Shaping a nanobody against Death on curing protein

A binder at this site on Death on curing protein, from Granulicella, faces a problem of mixed chemistry. The mostly helical surface places leucine, isoleucine and valine beside charged glutamates and an arginine, so covering the oily groups also means accommodating the charges. All structures and binding effects here are computed predictions, not measurements.

The target sequence is: MIWRFLTVENIIALQAEQIDLYGGSHGLRDFGLLESAVSRAKNKVNYEPDATVPQVAASLSWGLVKNHAFIDGNKRIGLVSLIVFLGANGYRSVKSPMEESAMVLRAAASEITEDEWTAWVERSVAPLA

The starting nanobody is: QVQLQESGGGLVQAGDSLRLSCAASGRTIINLRDGWFRQAPGKEREFVAGIASRGPATHYADFVKGRFTISRDNVKNTVYLQMNSLKPEDTAVYYCAAKGIVVNEGRIKLYKYWGQGTQVTVSS

Computed backbone of the complex, before any changes:
């Protein structure tokens, strides 16, 4: 399988787009926290050879939400990065934007665990046609 | 490759309405944002309206707020610009644009696509 990973540069560009669309302050608070979150995807693939695309996407998005590397839009970047990673690797979300936002809010508020987030992502995708 | 095709332009009188359409075709794009821009003769291209591909967010330039409405039909993969109460200063070529993610040479890239434009002419 050939994996397509988001780079730090990709995530910064996506954050800027989210701020332009939805408001808030541009800017990165901590590059190291961003780099750490982004690295979760490659690390998971490297150390867990049976990891699925939804599982790797969930690890990436969880890191982006919880590491809080940007001034604003960390929840939004977590969600949009999930959608982009899935699409680049052959999957699409089948959940409404409203449900997606509700789940990201729960993840950010620590109302669900990473395992619960991953399970939700696994139930929330279908292969691209 | 994504291709954008505008339609719905034409010649109308001040006070009239028009609806522009932008149909997207092509393979394997993760669309993030769509928008409308316009360019009058001798002027630079300027933003008119934008809409997120997911969720409800819309934005409008100050000069068109209240008169124009952007919307999306995800089933038809089409974006609309409803233009009401048209004025002669709205005369321009209107372009649709989309921002999305493509995989090019094995790399994920953010890319912006433009349509060819449709002429809107508003006479007094």
């Amino acid at each position: 399988m050939i994996w397509r990973f988001l780079t730090v540069e990709n995530i910064i560009a996506l954050q800027a787009e989210q701020i332009d669309l939805y408001g808030g302050s541009h800017g990165l608070r901590d590059f190291g926290l961003l780099e750490s979150a982004v690295s979760r995807a490659k690390n998971k693939v490297n150390y867990e050879p049976d990891a699925t695309v939804p599982q790797v996407a969930a690890s990436l998005s969880w890191g982006l939400v919880k590491n809080h590397a940007f001034i604003d839009g960390n929840k939004r970047i977590g969600l949009v990065s999930l959608i982009v990673f899935l699409g680049a690797n052959g999957y699409r979300s089948v959940k409404s934007p409203m449900e997606e936002s509700a789940m990201v809010l729960r993840a950010a508020a620590s109302e669900i665990t990473e395992d619960e987030w991953t399970a939700w992502v696994e139930r929330s995708v279908a292969p691209l046609a | 490759q994504v291709q954008l095709q505008e339609s719905g332009g034409g010649l109308v009188q001040a006070g009239d309405s028009l609806r522009l359409s932008c149909a997207a075709s092509g393979r394997t794009i993760i669309n993030l944002r769509d928008g409308w821009f316009r360019q009058a003769p001798g002027k630079e291209r300027e933003f008119v309206a934008g809409i997120a591909s997911r969720g409800p967010a819309t934005h409008y330039a100050d000069f068109v707020k209240g008169r124009f409405t952007i919307s999306r039909d995800n089933v038809k993969n089409t974006v609309y610009l409803q233009m009401n109460s048209l004025k002669p200063e709205d005369t321009a070529v209107y372009y649709c644009a989309a921002k999305g993610i493509v995989v090019n040479e094995g790399r994920i890239k953010l890319y912006k696509y433009w349509g060819q434009g449709t002429q809107v002419t508003v006479s007094s």

Numbering runs sequentially along each chain and follows no antibody scheme. At the start, the nanobody uses all three binding loops. In CDR1, its Ile30 rests on target Ile83 and Val84, and its Arg33 forms a salt bridge with target Glu17. In CDR2, its Arg54 pairs with target Glu100. In CDR3, its Lys99 also pairs with target Glu17, while its Ile101, Val103 and Ile108 supply nonpolar contacts. Every change is made in the nanobody, and each variant is compared with the parent sequence, the best design so far.

What happens when CDR3 changes isoleucine 101 to lysine and isoleucine 108 to phenylalanine? Predicted affinity falls sharply, and the parent sequence stays. In the parent, Ile101 touches target Val84, and Ile108 nestles among target Arg4, Phe5, Leu6, Asn10 and Ala88. The variant cannot be placed reliably, so its contacts are unknown. A charge on a nonpolar patch or a bulky ring in a snug space could be responsible.

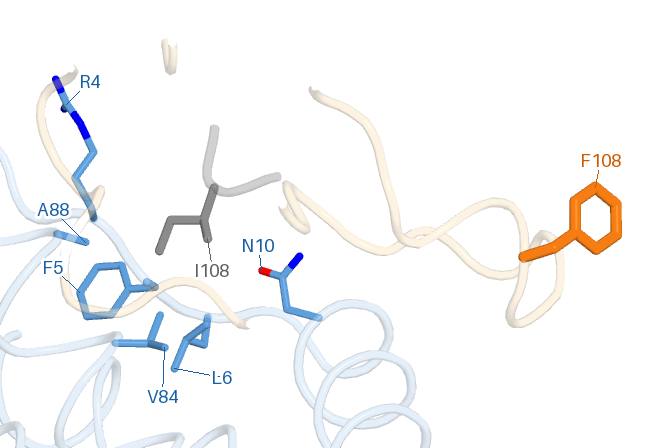
Isoleucine 108 to phenylalanine is laid onto the parent's pose, with the old side chain gray, the new one orange and target residues including Phe5, Leu6 and Asn10 blue. The close-ups each come from a single predicted structure, whose polar contacts are dashed; the text goes by what most predictions agree on, which may be fewer bonds.

How does the design respond to isoleucine 30 to leucine in CDR1, with alanine 57 to valine in CDR2? This variant outperforms the parent sequence in silico and replaces it. Position 30 still meets target Ile83 and Val84, and position 57 still meets target Tyr22. The reshaped nonpolar side chains may fit the same partners more closely, though neither change can be credited alone.

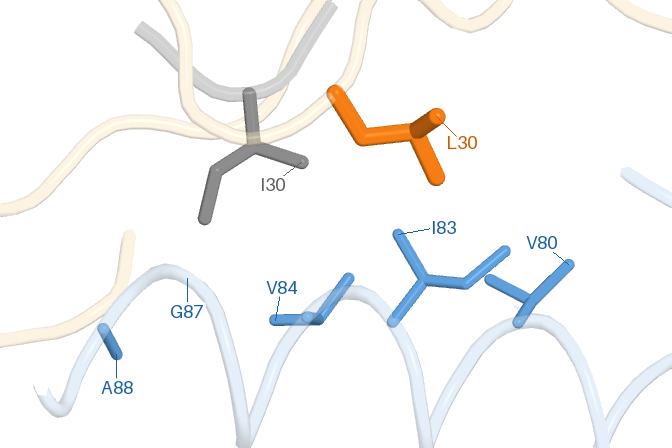
Isoleucine 30 to leucine is shown beside target Val80, Ile83 and Val84.

What follows from isoleucine 29 to serine in CDR1 and isoleucine 108 to leucine? The predicted effect is strongly negative, so neither is kept. Ile29 covers target Val84, Gly87 and Ala88, whereas the small, polar serine only grazes target Gly87 and Leu128. Leu108 retains the backbone hydrogen bond to target Asn10 but stops packing against target Arg4, Phe5, Asn10 and Val84. Thinner packing at both positions is the likely cost.

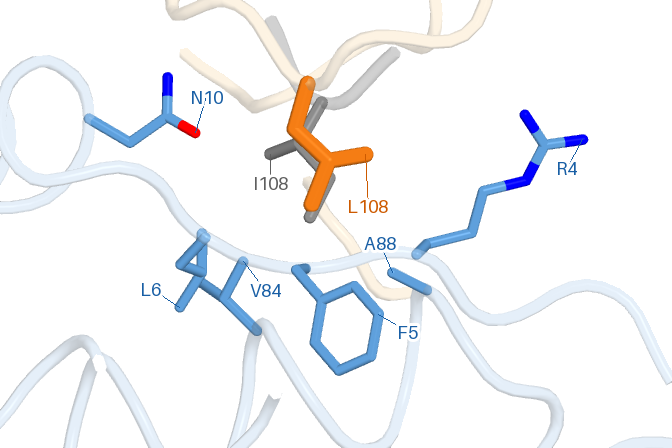
Isoleucine 108 to leucine appears among target Arg4, Phe5, Leu6, Asn10 and Ala88.

And isoleucine 29 to leucine, together with lysine 99 to isoleucine? The pair is expected to reduce affinity greatly and is dropped. Leu29 keeps target Gly87 and Ala88 but misses Val84. Ile99 still touches target Glu17, yet a hydrocarbon cannot reproduce lysine's salt bridge, which probably leaves that carboxylate less well compensated.

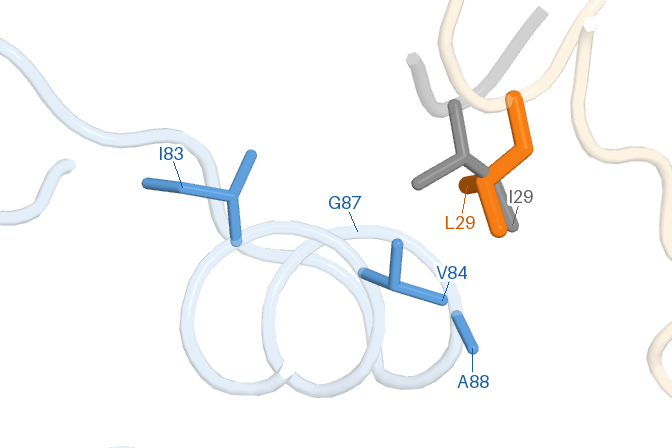
Isoleucine 29 to leucine is drawn with target Val84, Gly87 and Ala88.

How does a variant with isoleucine 29 to valine and arginine 54 to histidine fare? It underperforms badly in silico and is set aside. Val29 reaches only target Gly87. His54 keeps the backbone hydrogen bond to target Tyr22, shifts from target Pro97 to Ile83, and hydrogen bonds to target Glu100 where arginine makes a salt bridge. A shorter, mostly neutral histidine may be a poorer partner for that acid.

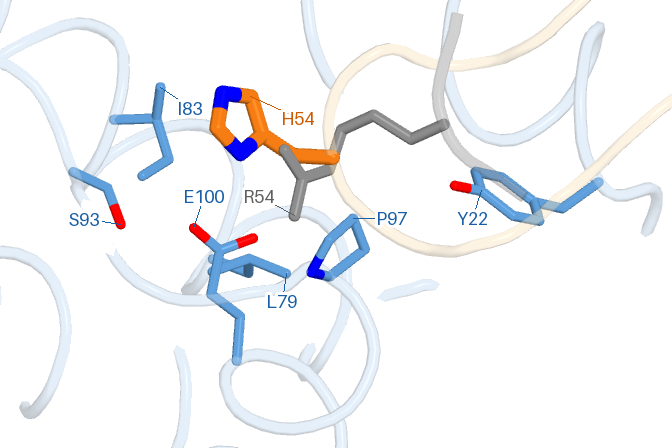
Arginine 54 to histidine is shown with target Tyr22, Ile83, Pro97 and Glu100.

What comes of leucine 32 to tyrosine in CDR1, plus lysine 99 to arginine? Predicted affinity falls steeply, and the parent sequence stands. Its Leu32 lies against target Leu14 and Glu17, the acid that its Lys99 also engages. No dependable arrangement emerges for the variant. Since arginine preserves the charge, crowding by the larger side chains is a plausible guess.

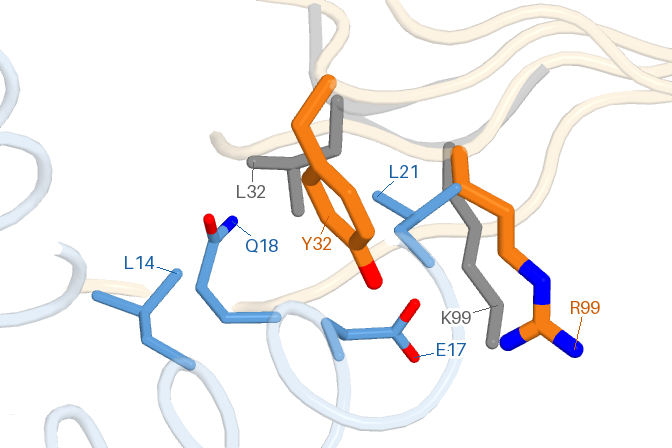
Leucine 32 to tyrosine and lysine 99 to arginine are overlaid on the parent's pose near target Leu14 and Glu17.

What about arginine 54 to phenylalanine with valine 103 to leucine? The predicted effect is negative, and both are discarded. Phe54 finds nonpolar partners in target Val80 and Ile83 but gives up target Pro97 and the salt bridge to Glu100. Val103 spans target Arg4 and Ala88, while leucine touches only Arg4. The ring's new contacts apparently do not repay these losses.

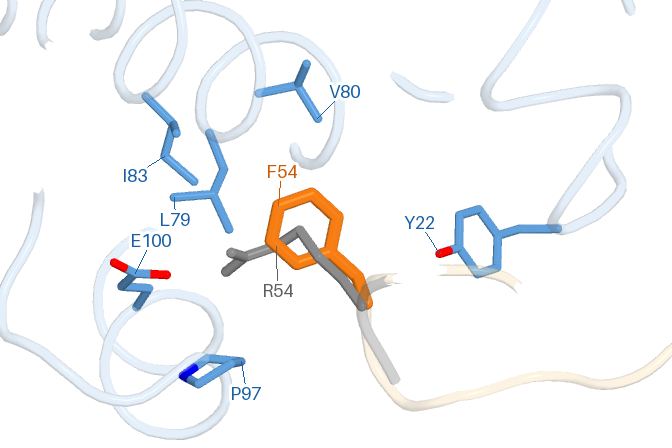
Arginine 54 to phenylalanine appears beside target Val80, Ile83 and Glu100.

Where do leucine 32 to threonine and arginine 54 to leucine lead? They are expected to reduce affinity severely and go no further. Thr32 gains a hydrogen bond to target Glu17 but leaves target Leu14. Leu54 retains only the backbone hydrogen bond to target Tyr22, and binder His59 loses its bond to the backbone of target Leu21. The missing packing and the lost charge pair at position 54 probably outweigh the gains.

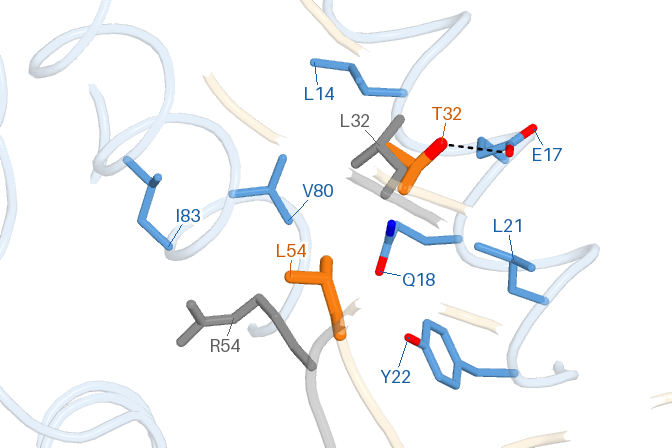
Arginine 54 to leucine and leucine 32 to threonine are drawn with target Leu14, Glu17 and Tyr22.

What is the result of leucine 32 to methionine and lysine 99 to serine? The variant underperforms by a wide margin in silico and is not kept. Its position on the target is too uncertain for contacts to explain this. Serine cannot make lysine's salt bridge to target Glu17, however, and flexible methionine may replace leucine poorly against target Leu14.

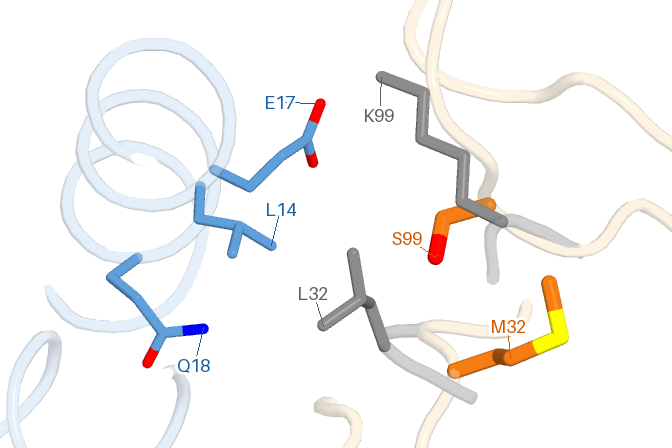
Leucine 32 to methionine and lysine 99 to serine are laid onto the parent's pose by target Leu14, Glu17 and Gln18.

How do proline 56 to glycine in CDR2 and isoleucine 101 to valine affect the design? Predicted affinity rises, and both enter the parent sequence. Neither proline nor glycine makes lasting contact with the target. The smaller Val101 keeps target Val84 and releases target Leu14, while binder Leu110 settles onto target Ala13 and Leu14. Valine may let CDR3 repack, or glycine may relax CDR2, and this variant cannot separate the two.

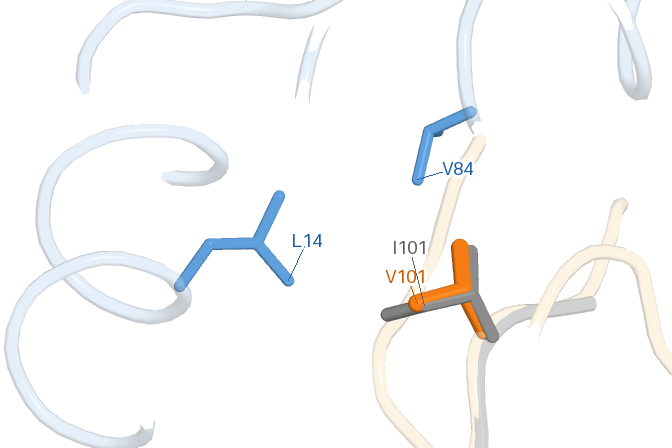
Isoleucine 101 to valine is shown with target Leu14 and Val84.

What does isoleucine 29 to valine do alongside tyrosine 111 to lysine in CDR3? The predicted effect is positive, making this the new parent sequence. Val29 holds target Val84 and Gly87 but loses Ala88, and position 111 has no persistent partner before or after, so the contacts do not explain the gain. The result does suggest that histidine 54 is the greater liability in the earlier Val29 variant, although the parents differ.

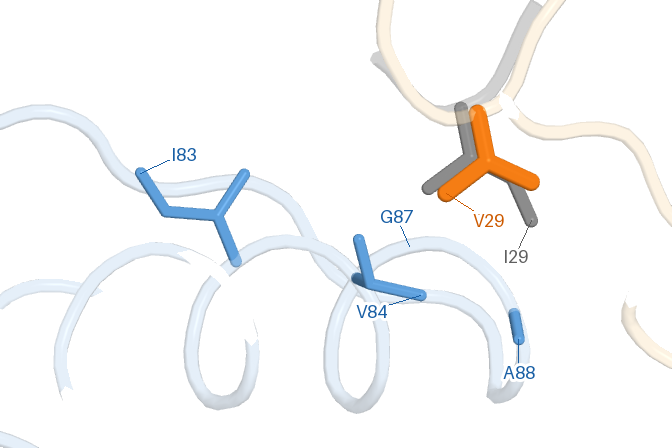
Isoleucine 29 to valine appears next to target Val84, Gly87 and Ala88.

What if the changes are arginine 33 to tyrosine and valine 103 to lysine? Predicted affinity falls a long way, and neither carries forward. Tyr33 preserves the contact with target Leu21 but forfeits the salt bridge to target Glu17. Lys103 hydrogen bonds to the backbone of target Ala88, yet brings a positive charge close to target Arg4, where valine simply packs. Lost attraction and added repulsion may both contribute.

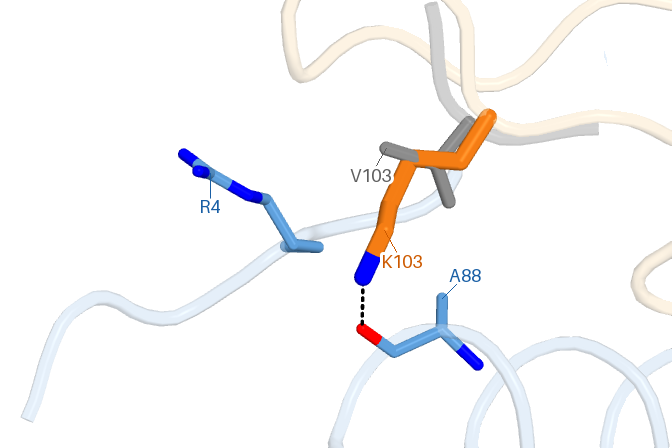
Valine 103 to lysine is drawn beside target Arg4 and Ala88.

How do valine 103 to isoleucine and asparagine 104 to aspartate, neighbors in CDR3, compare with the parent sequence? Predicted affinity is about the same, so the parent stays. Ile103 touches target Arg4 and Ala88 just as valine does, and neither residue at 104 engages the target steadily. The extra carbon at 103 seems to be accommodated without adding much.

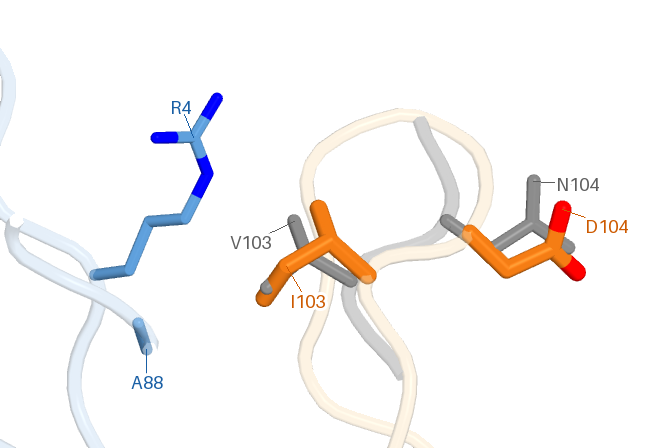
Valine 103 to isoleucine and asparagine 104 to aspartate are shown with target Arg4 and Ala88.

What happens with arginine 54 to tyrosine and valine 103 to glutamine? This variant underperforms in silico and is left behind. Tyr54 hydrogen bonds to target Ser101 and the backbone of target Pro97, but has no salt bridge to target Glu100. Gln103 keeps valine's partners, while binder Ile108 slips off target Val84. Added hydrogen bonds may not make up for a charge pair, though glutamine could share the blame.

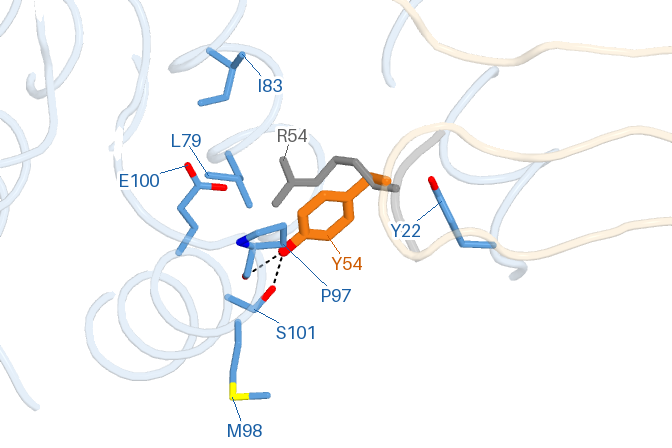
Arginine 54 to tyrosine appears among target Tyr22, Pro97, Glu100 and Ser101.

Does it matter if CDR3 becomes more acidic, through asparagine 104 to aspartate and lysine 112 to aspartate? The predicted effect is roughly neutral, and the parent sequence remains. Neither position has a stable target contact in either form, which probably explains the tolerance. Binder Val103 loses contact with target Arg4 at no evident cost.

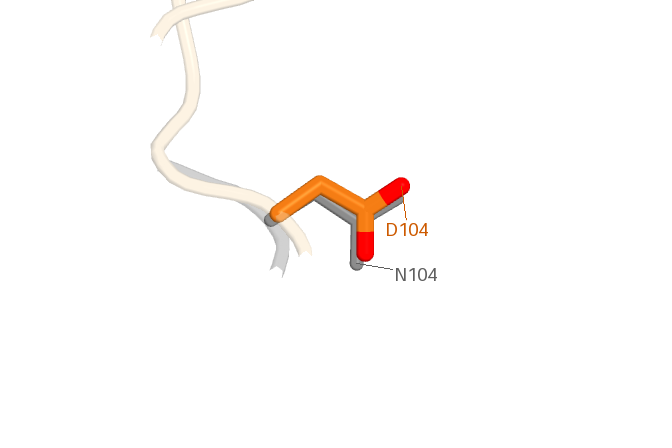
Asparagine 104 to aspartate is shown with no target residue near enough to draw.

And what of valine 103 to isoleucine combined with lysine 112 to aspartate? The variant roughly matches the parent sequence in silico and does not replace it. Ile103 maintains the contacts with target Arg4 and Ala88, and position 112 still lacks a steady partner. Binder Val29 picks up target Ala88, a reminder that an added contact need not raise predicted affinity.

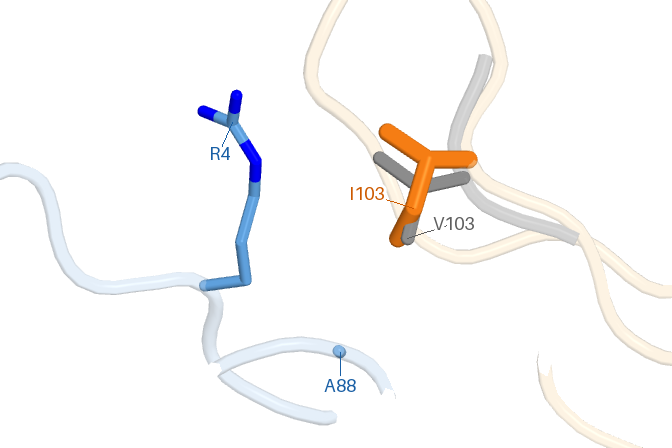
Valine 103 to isoleucine is drawn against target Arg4 and Ala88.

The best design overall combines isoleucine 29 to valine, isoleucine 30 to leucine, proline 56 to glycine, alanine 57 to valine, isoleucine 101 to valine and tyrosine 111 to lysine. It far outperforms the starting nanobody in silico, and its interface is modelled with confidence.

Its sequence is: QVQLQESGGGLVQAGDSLRLSCAASGRTVLNLRDGWFRQAPGKEREFVAGIASRGGVTHYADFVKGRFTISRDNVKNTVYLQMNSLKPEDTAVYYCAAKGVVVNEGRIKLKKYWGQGTQVTVSS

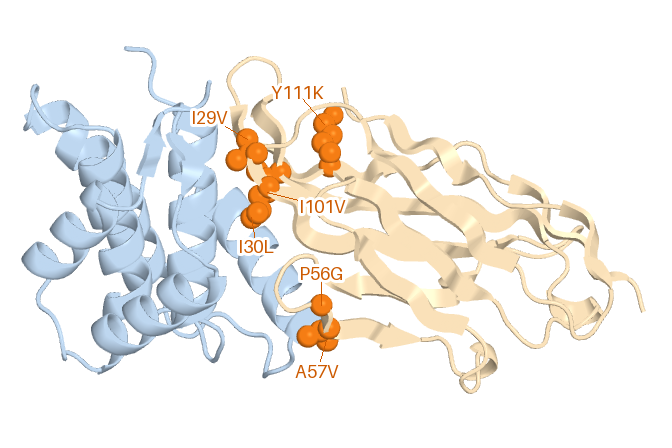
The whole final complex shows the target in pale blue and the binder in pale orange, with side chains that differ from the start as orange spheres.

What, then, does this target want? Because the changes come in pairs, preferences at single positions are inferences. The predictions favor positive partners for its glutamates: binder Arg33 and Lys99 at target Glu17, and binder Arg54 at target Glu100. Around these they favor aliphatic side chains of fitting shape. Binder Val29, Leu30 and Val101 gather on target Val84, binder Leu32 and Leu110 cover target Leu14, and binder Ala52 and Val57 meet target Tyr22. Binder Ile108 spans the patch around target Leu6 and Ala88, and either valine or isoleucine suits binder position 103.

The predictions argue against trading salt bridges for rings or neutral hydrogen bonds, placing a positive charge beside target Arg4, and putting polar or bulky residues into the closely packed positions. What they favor is modest reshaping of the nonpolar contacts with the charge pairs left intact.